The target is an EthD domain-containing protein.

Target sequence: MATERQLVCLTILSYRRAEISEQSYRDYMLNTHAPLVGKLLEKYGVLQWTMSHNTSMTRPMTDALHDEQFIYTADYHSVVQFVLPDIECFAKMQEDPFYVDNIKPDHERFADTEKSKFMVGYYTKLMEDGQFLWPVAG

Starting minibinder sequence: DEELEEEIADARAYLEMYEGDIQNLRNYIRKHYGVDEDGDDGVADLSAEDQEDVAYYRQLIPYIKARYDELDEELEELQQ

In silico complex, binder last:
């Protein structure tokens, strides 16, 4: 049986700058930051890229989930994830002159980068378009 | 009224972000590819990959400018 490569997921947990609204934060990330960095992510082999924004509209939705295991919520304003075949792909992108000159400064425009956190984990897709993907390939 | 002032401040901060993006893109294209943000001087001498990059980064400038102009018009309406 063929084994698939073990993918990694880089997760960035972020806060908006105090000077911009949550609506402007989300809009800028989707409509300006994304097209600024998107081709670079393609160039360096990123396989998936997703954003989840925690807004005043979505925060009350947690009330539907309340029980003894769903008591505490996190307060990040966004969670961004990249699925990569190798974390070195992202590290090489960080050395690209376009990243250094344009993407790094852009992060400072919309995010409170001093509060940002990140982690790297293994990525396994268990559900796709409503289909349970078990047993897991590889 | 306090809510209106927050909307105005938000729009101004957003416009500043667009200005920064445009400035950085212009500077990058000139520094790293040796060509201007428009025109054909020097473009044919670039590798095929670099020509694709330049074309993409060049088109971002009018894209951001159009969004800038739209928001600037909205800001003017808020201040009437």
């Amino acid at each position: 049986m063929a084994t698939e490569r073990q993918l990694v997921c880089l997760t960035i947990l972020s806060y908006r700058r105090a000077e911009i609204s949550e609506q402007s934060y989300r809009d800028y990330m989707l409509n300006t930051h994304a097209p600024l960095v998107g081709k670079l992510l393609e160039k360096y082999g990123v396989l998936q890229w997703t954003m989840s924004h925690n807004t005043s509209m979505t925060r009350p939705m947690t009330d539907a989930l309340h029980d003894e295991q769903f008591i505490y919520t996190a307060d990040y304003h966004s969670v961004v994830q990249f699925v990569l075949p190798d974390i070195e792909c992202f590290a090489k992108m960080q050395e690209d002159p376009f990243y250094v000159d344009n993407i790094k400064p852009d992060h400072e425009r919309f995010a409170d980068t001093e509060k940002s956190k990140f982690m790297v984990g293994y990525y396994t897709k268990l559900m796709e378009d409503g289909q349970f993907l078990w047993p897991v390939a590889g | 009224d306090e809510e209106l002032e927050e909307e105005i401040a938000d729009a101004r901060a957003y416009l500043e972000m667009y200005e920064g993006d445009i400035q950085n893109l212009r500077n990058y294209i000139r520094k790293h590819y040796g060509v201007d943000e428009d025109g054909d001087d020097g473009v044919a001498d670039l590798s095929a990959e670099d020509q694709e990059d330049v074309a993409y980064y060049r088109q971002l400038i009018p894209y951001i400018k159009a969004r800038y102009d739209e928001l600037d018009e909205e800001l003017e309406e808020l201040q009437q």

Every structure and outcome that follows is a computed prediction rather than a measurement.

## Mutant 1: N24D

We begin with N24D, in the binder's first helix. Predicted verdict: a gain over the starting design. The asparagine hydrogen-bonds to the backbone of target D101, whereas the aspartate forms a salt bridge with target R109. Binder K31 also picks up a salt bridge to target D101. Better charge pairing is the likely explanation, and this mutant becomes the baseline, the design we build on and compare against.

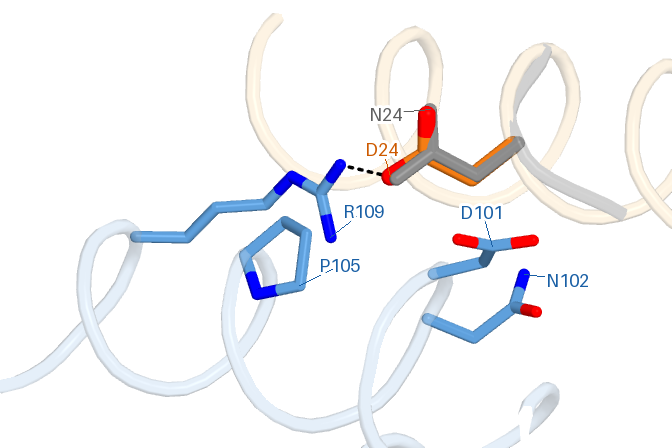
N24D beside target D101, N102 and R109, with the old side chain in gray, the new one in orange and target residues in blue. Dashes in these pictures mark polar contacts in a single prediction; the text counts only contacts that most of the models share.

## Mutant 2: Y28Q

If the binder takes on Y28Q, its engagement with the target will likely be severely impaired. This first-helix tyrosine lies against target P97, F98, D101 and N102. Glutamine no longer reaches P97, and binder Y18 loses touch with the target's own Y28. A proline and a phenylalanine presumably suit a broad ring better than a flexible amide, so the tyrosine stays.

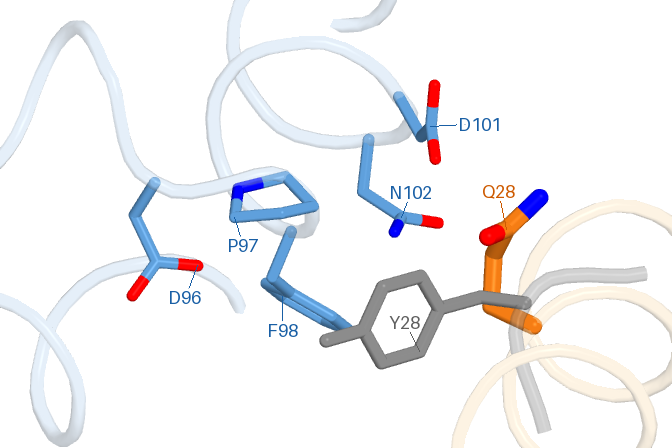
Binder edit Y28Q with target P97, F98, D101 and N102.

## Mutant 3: D24G and D53A

After D24G and D53A, the binder is predicted to hold the target far more loosely than the baseline does. Glycine gives up the salt bridge to target R109, and binder Y28 loses contact with target D101. D53, in the second helix, only grazes target K39, and alanine there finds no lasting partner. The lost bridge and glycine's tendency to loosen helices are the likelier causes, though we cannot separate the edits.

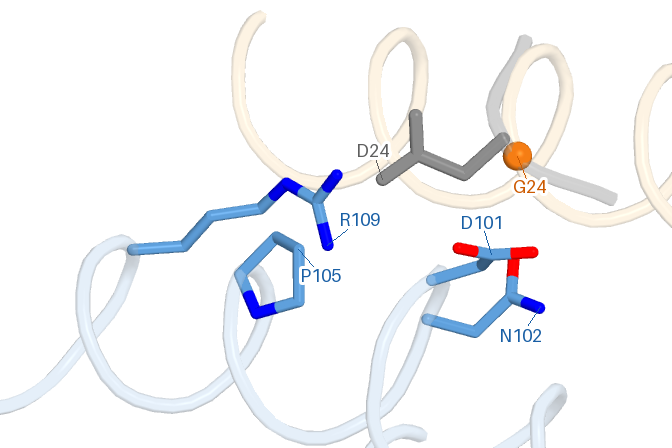
D24G with target D101, N102 and R109.

## Mutant 4: Y28K

Following Y28K, the modelled complex shows greatly impaired binding. The binder can no longer be placed reliably on the target, so we have no new contacts to read. Lysine might look like a partner for target D101, but its charge apparently cannot make up for a ring covering target P97 and F98.

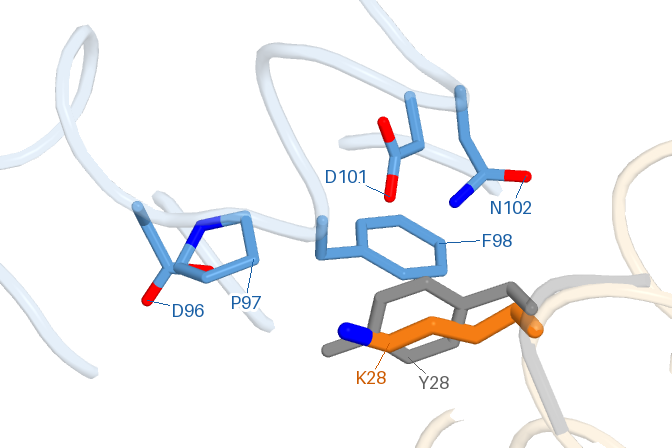
Binder edit Y28K with target D96, P97, F98 and D101.

## Mutant 5: L25Q and Y57F

Next come L25Q in the first helix and Y57F in the second. Predicted verdict: a large loss. Leucine rests against target L36 and F98; glutamine keeps L36 but trades F98 for a backbone hydrogen bond to target N102. Binder Y18 and D21 both lose target Y28, and D21 also loses its salt bridge to target R109. Since phenylalanine at 57 still meets target F98 as the tyrosine does, suspicion falls on the polar glutamine in a greasy patch, although neither edit is tested alone.

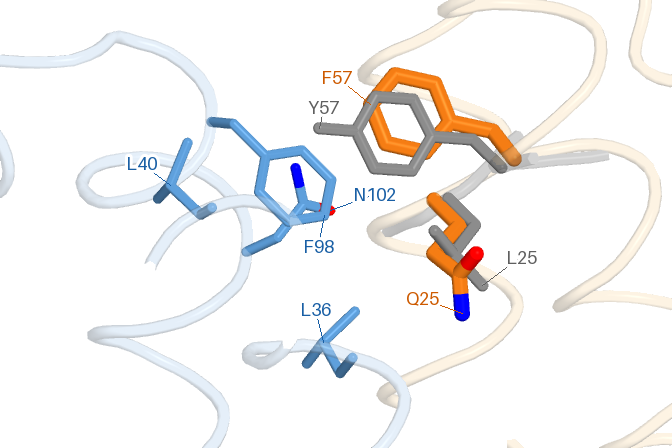
L25Q and Y57F with target L36, L40, F98 and N102.

## Mutant 6: M17N

If we introduce M17N, engagement is expected to suffer badly. From the first helix, methionine nestles among target I20, Y28, R109 and F110. Asparagine keeps Y28 and R109 and adds a hydrogen bond to the R109 backbone, but lets go of I20 and F110. The new bond seems poor compensation for that hydrophobic contact.

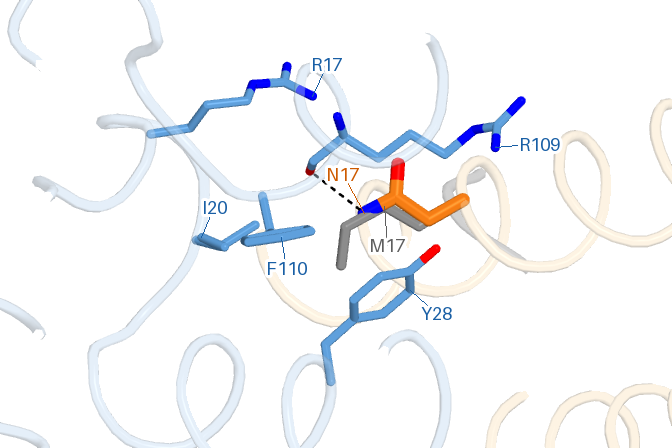
M17N among target I20, Y28, R109 and F110.

## Mutant 7: M17S

After M17S, the predicted grip is much looser than the baseline's. Serine likewise touches target Y28 and R109 while missing I20 and F110, and binder I64 comes away from target T32. Both short polar replacements point the same way: this pocket appears to need a long nonpolar side chain.

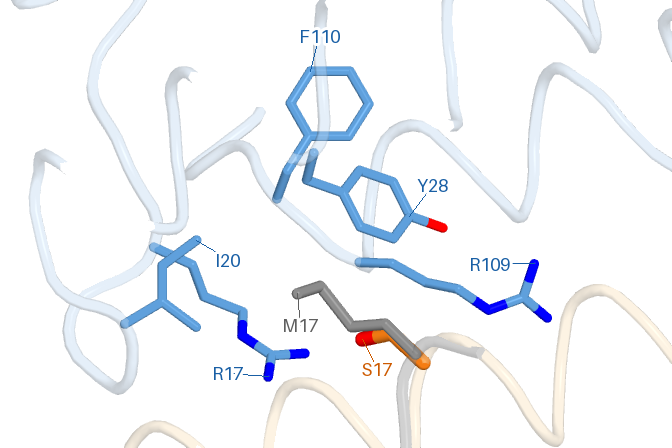
M17S among target I20, Y28, R109 and F110.

## Mutant 8: D10L

Following D10L, the complex shows much weaker predicted binding. Early in the first helix, the aspartate hydrogen-bonds to target S21 and S24 and to the S21 backbone. Leucine's side chain cannot make those bonds and leans on target E19 and I20 instead. Although binder Y14 gains a hydrogen bond to the backbone of target S24, this site seems to call for an acceptor at position 10.

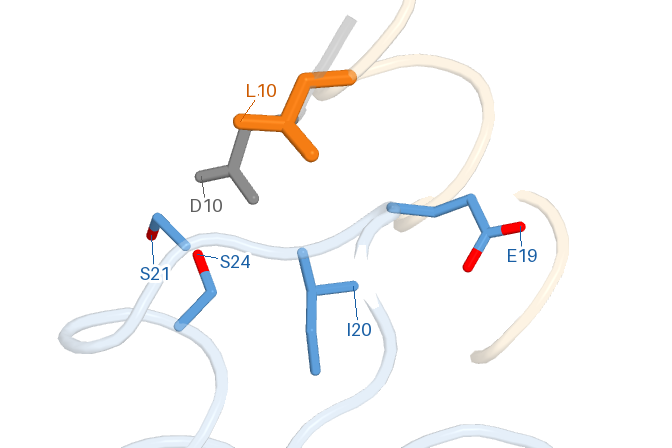
D10L with target E19, I20, S21 and S24.

## Mutant 9: D10E and L60N

Now consider D10E with L60N. Predicted verdict: a large loss. Glutamate preserves the hydrogen bonds to target S21 and S24 and adds contact with I20. In the second helix, L60 sits against target P35 and L36, which asparagine scarcely reaches, though binder Y63 now meets P35. Losing the leucine's hydrophobic fit is the more plausible cause, but the longer acid at 10 may carry a cost too.

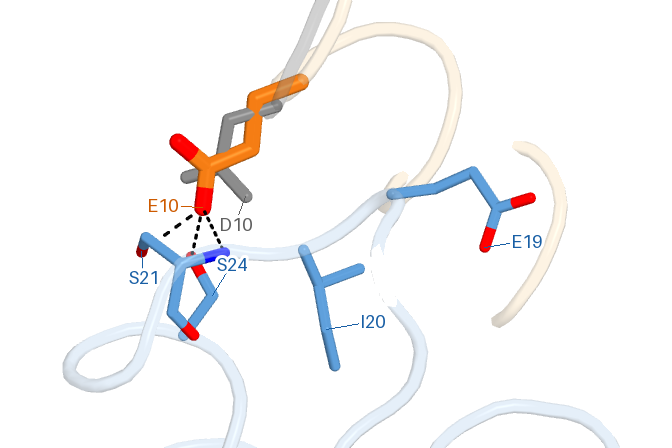
D10E with target I20, S21 and S24.

## Mutant 10: Y18G

If the binder takes on Y18G, its engagement will likely be preserved. This first-helix tyrosine contacts target Y28 and T32, while glycine makes no consistent contact, and binder Y14 loses its bond to the backbone of target Y28. However, binder Y68 gains a hydrogen bond to target T32, which may partly compensate. With no clear advantage to the edit, the baseline keeps Y18.

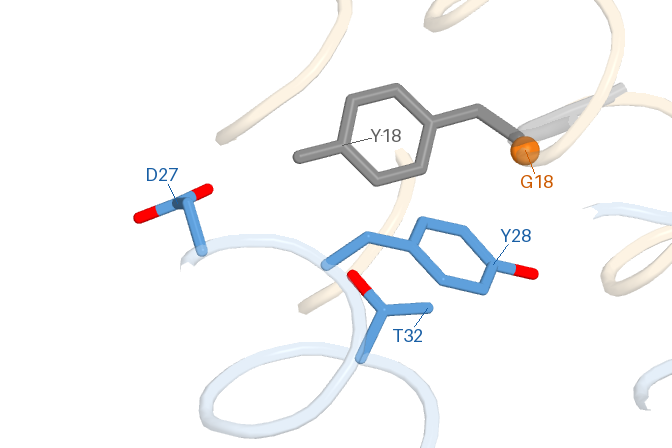
Y18G with target D27, Y28 and T32.

## Mutant 11: D10H and Y28H

After D10H and Y28H, the binder is expected to hold on more loosely than the baseline does. Histidine at 10 touches target I20 and S21 but lacks the aspartate's hydrogen bonds. Histidine at 28 keeps target P97, F98 and D101, hydrogen-bonds to D101 and loses N102. The setback is milder than with D10L, Y28Q or Y28K, perhaps because position 10 stays polar and position 28 stays aromatic, but each edit's share is unknown.

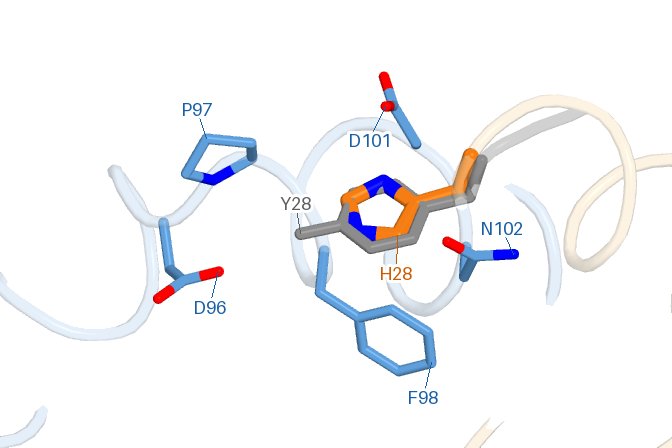
Binder edit Y28H with target P97, F98, D101 and N102.

## Mutant 12: Y56I

Following Y56I, computed binding falls sharply. This second-helix tyrosine lies along target K39 and hydrogen-bonds to the backbone of target P35. Isoleucine retains only K39. New contacts from binder Y18 to target T32 and from binder Y63 to target P35 do not rescue it. The cost could lie in the missing bond, the missing ring or the branched shape of isoleucine.

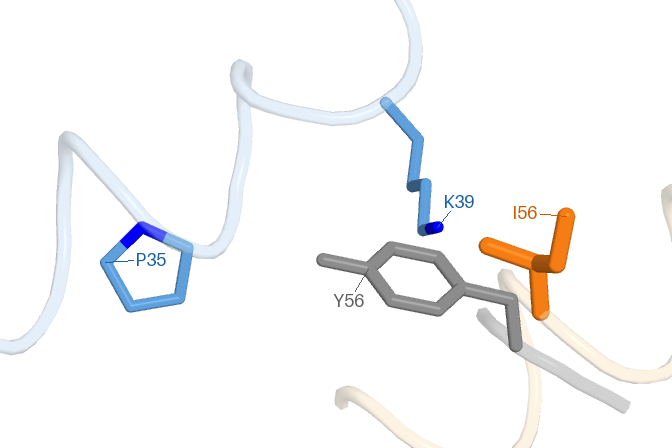
Y56I with target P35 and K39.

## Mutant 13: M17W

We turn to M17W. Predicted verdict: a loss, though smaller than with asparagine or serine. Tryptophan meets target I20, Y28, R109 and F110 just as methionine does, so the contacts alone do not explain the result. Perhaps the pocket welcomes a hydrophobic group but fits a flexible chain better than a bulky, rigid ring.

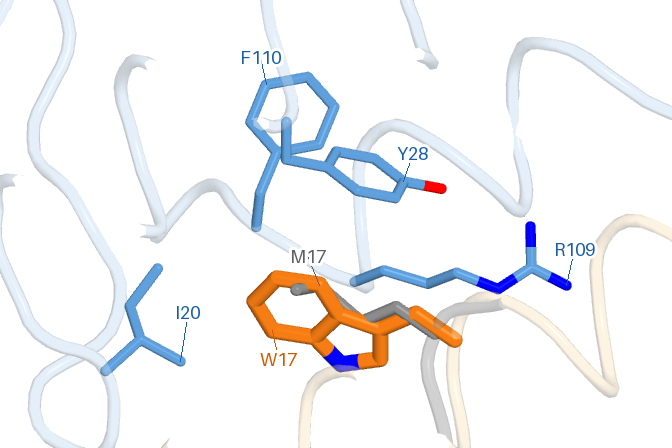
M17W among target I20, Y28, R109 and F110.

## Mutant 14: Y14Q and D21L

If the first helix takes on Y14Q and D21L, engagement will likely be enhanced. Glutamine at 14 gives up the tyrosine's contacts with target D27 and Y28, but stays against target S24 and hydrogen-bonds to it. Leucine at 21 gives up a hydrogen bond to target Y28 and a salt bridge to R109, and settles against target L36. The bridge from binder K31 to target D101 also disappears.

Why might shedding polar contacts help? Binder D21 sits close to another negative charge, target D106. Leucine plausibly relieves that repulsion and adds hydrophobic contact, while binder D24 still pairs with target R109. We cannot credit either edit alone, and both join N24D in the new baseline.

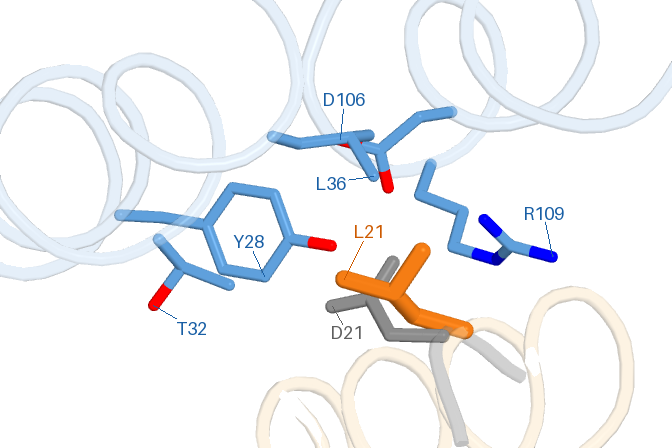
D21L with target Y28, L36, D106 and R109.

## Mutant 15: A13V and Y63M

After A13V and Y63M, the binder is predicted to hold on about as tightly as the new baseline does. In the first helix, valine makes fuller contact with target E19 and I20, which alanine only brushes. In the second, methionine exchanges the tyrosine's contact and hydrogen bond at target N31 for contact with P35. These changes may cancel, or each may matter little. Neither is carried forward.

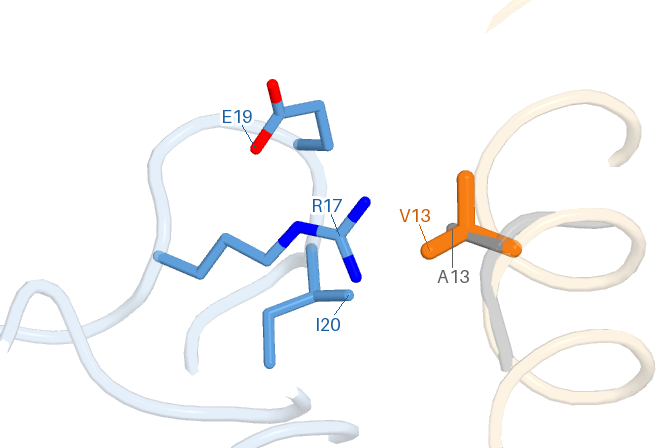
A13V with target R17, E19 and I20.

## Mutant 16: Y56F and Y57A

Following Y56F and Y57A, predicted binding is essentially unchanged. Phenylalanine keeps target K39 without the bond to the P35 backbone, and alanine largely withdraws from target F98. Elsewhere, binder K31 and H32 gain polar contacts with target D101, binder L25 swaps target L36 for N102, and binder L60 and I64 lose target P35 and T32, respectively.

Set beside Y56I, this suggests that the ring at 56 matters more than its hydroxyl, although the companion edit and the different baseline blur the comparison. Both tyrosines stay.

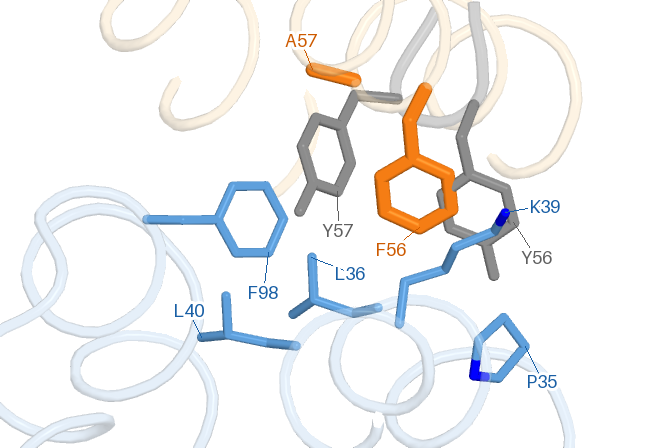
Y56F and Y57A with target P35, K39 and F98.

## What this target wants

The best design overall is mutant 14, carrying Y14Q, D21L and N24D. It is predicted to bind far better than the starting design, and its interface is modelled with confidence.

Final sequence: DEELEEEIADARAQLEMYEGLIQDLRNYIRKHYGVDEDGDDGVADLSAEDQEDVAYYRQLIPYIKARYDELDEELEELQQ

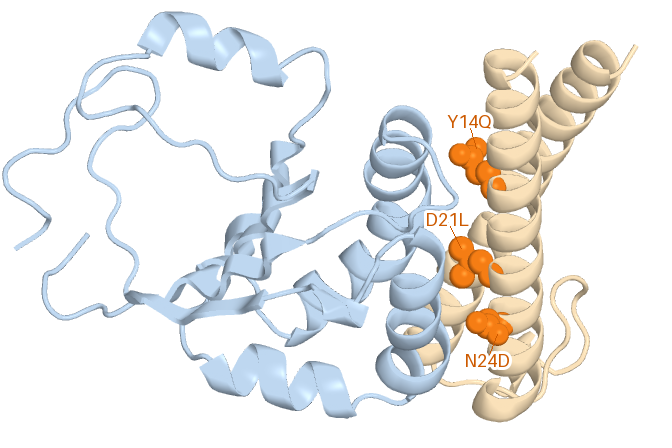
The final complex, with the target in pale blue, the binder in pale orange and the side chains from Y14Q, D21L and N24D as orange spheres.

The predictions favor a hydrophobic core along the binder's first helix: a flexible methionine at 17 among target I20, Y28, R109 and F110, leucines at 21 and 25 against target L36, and a tyrosine at 28 over target P97 and F98. Around that core they favor well-placed polar groups, with aspartate at 10 for target S21 and S24 and aspartate at 24 for target R109. Glutamine at 14 also bonds to target S24, though it and leucine at 21 are supported only as a pair.

On the second helix, the predictions point to an aromatic ring at 56 beside target K39 and, probably, a leucine at 60 against target P35 and L36. Binder positions 13, 18, 57 and 63 appear more forgiving, at least in the combinations tried.

They argue against small polar residues or tryptophan at 17, removing the ring at 28 or 56, and giving up the hydrogen bonds at 10. More tentatively, since these come from paired edits, they disfavor polar residues at 25 and 60, glycine at 24, and a negative charge at 21 next to target D106.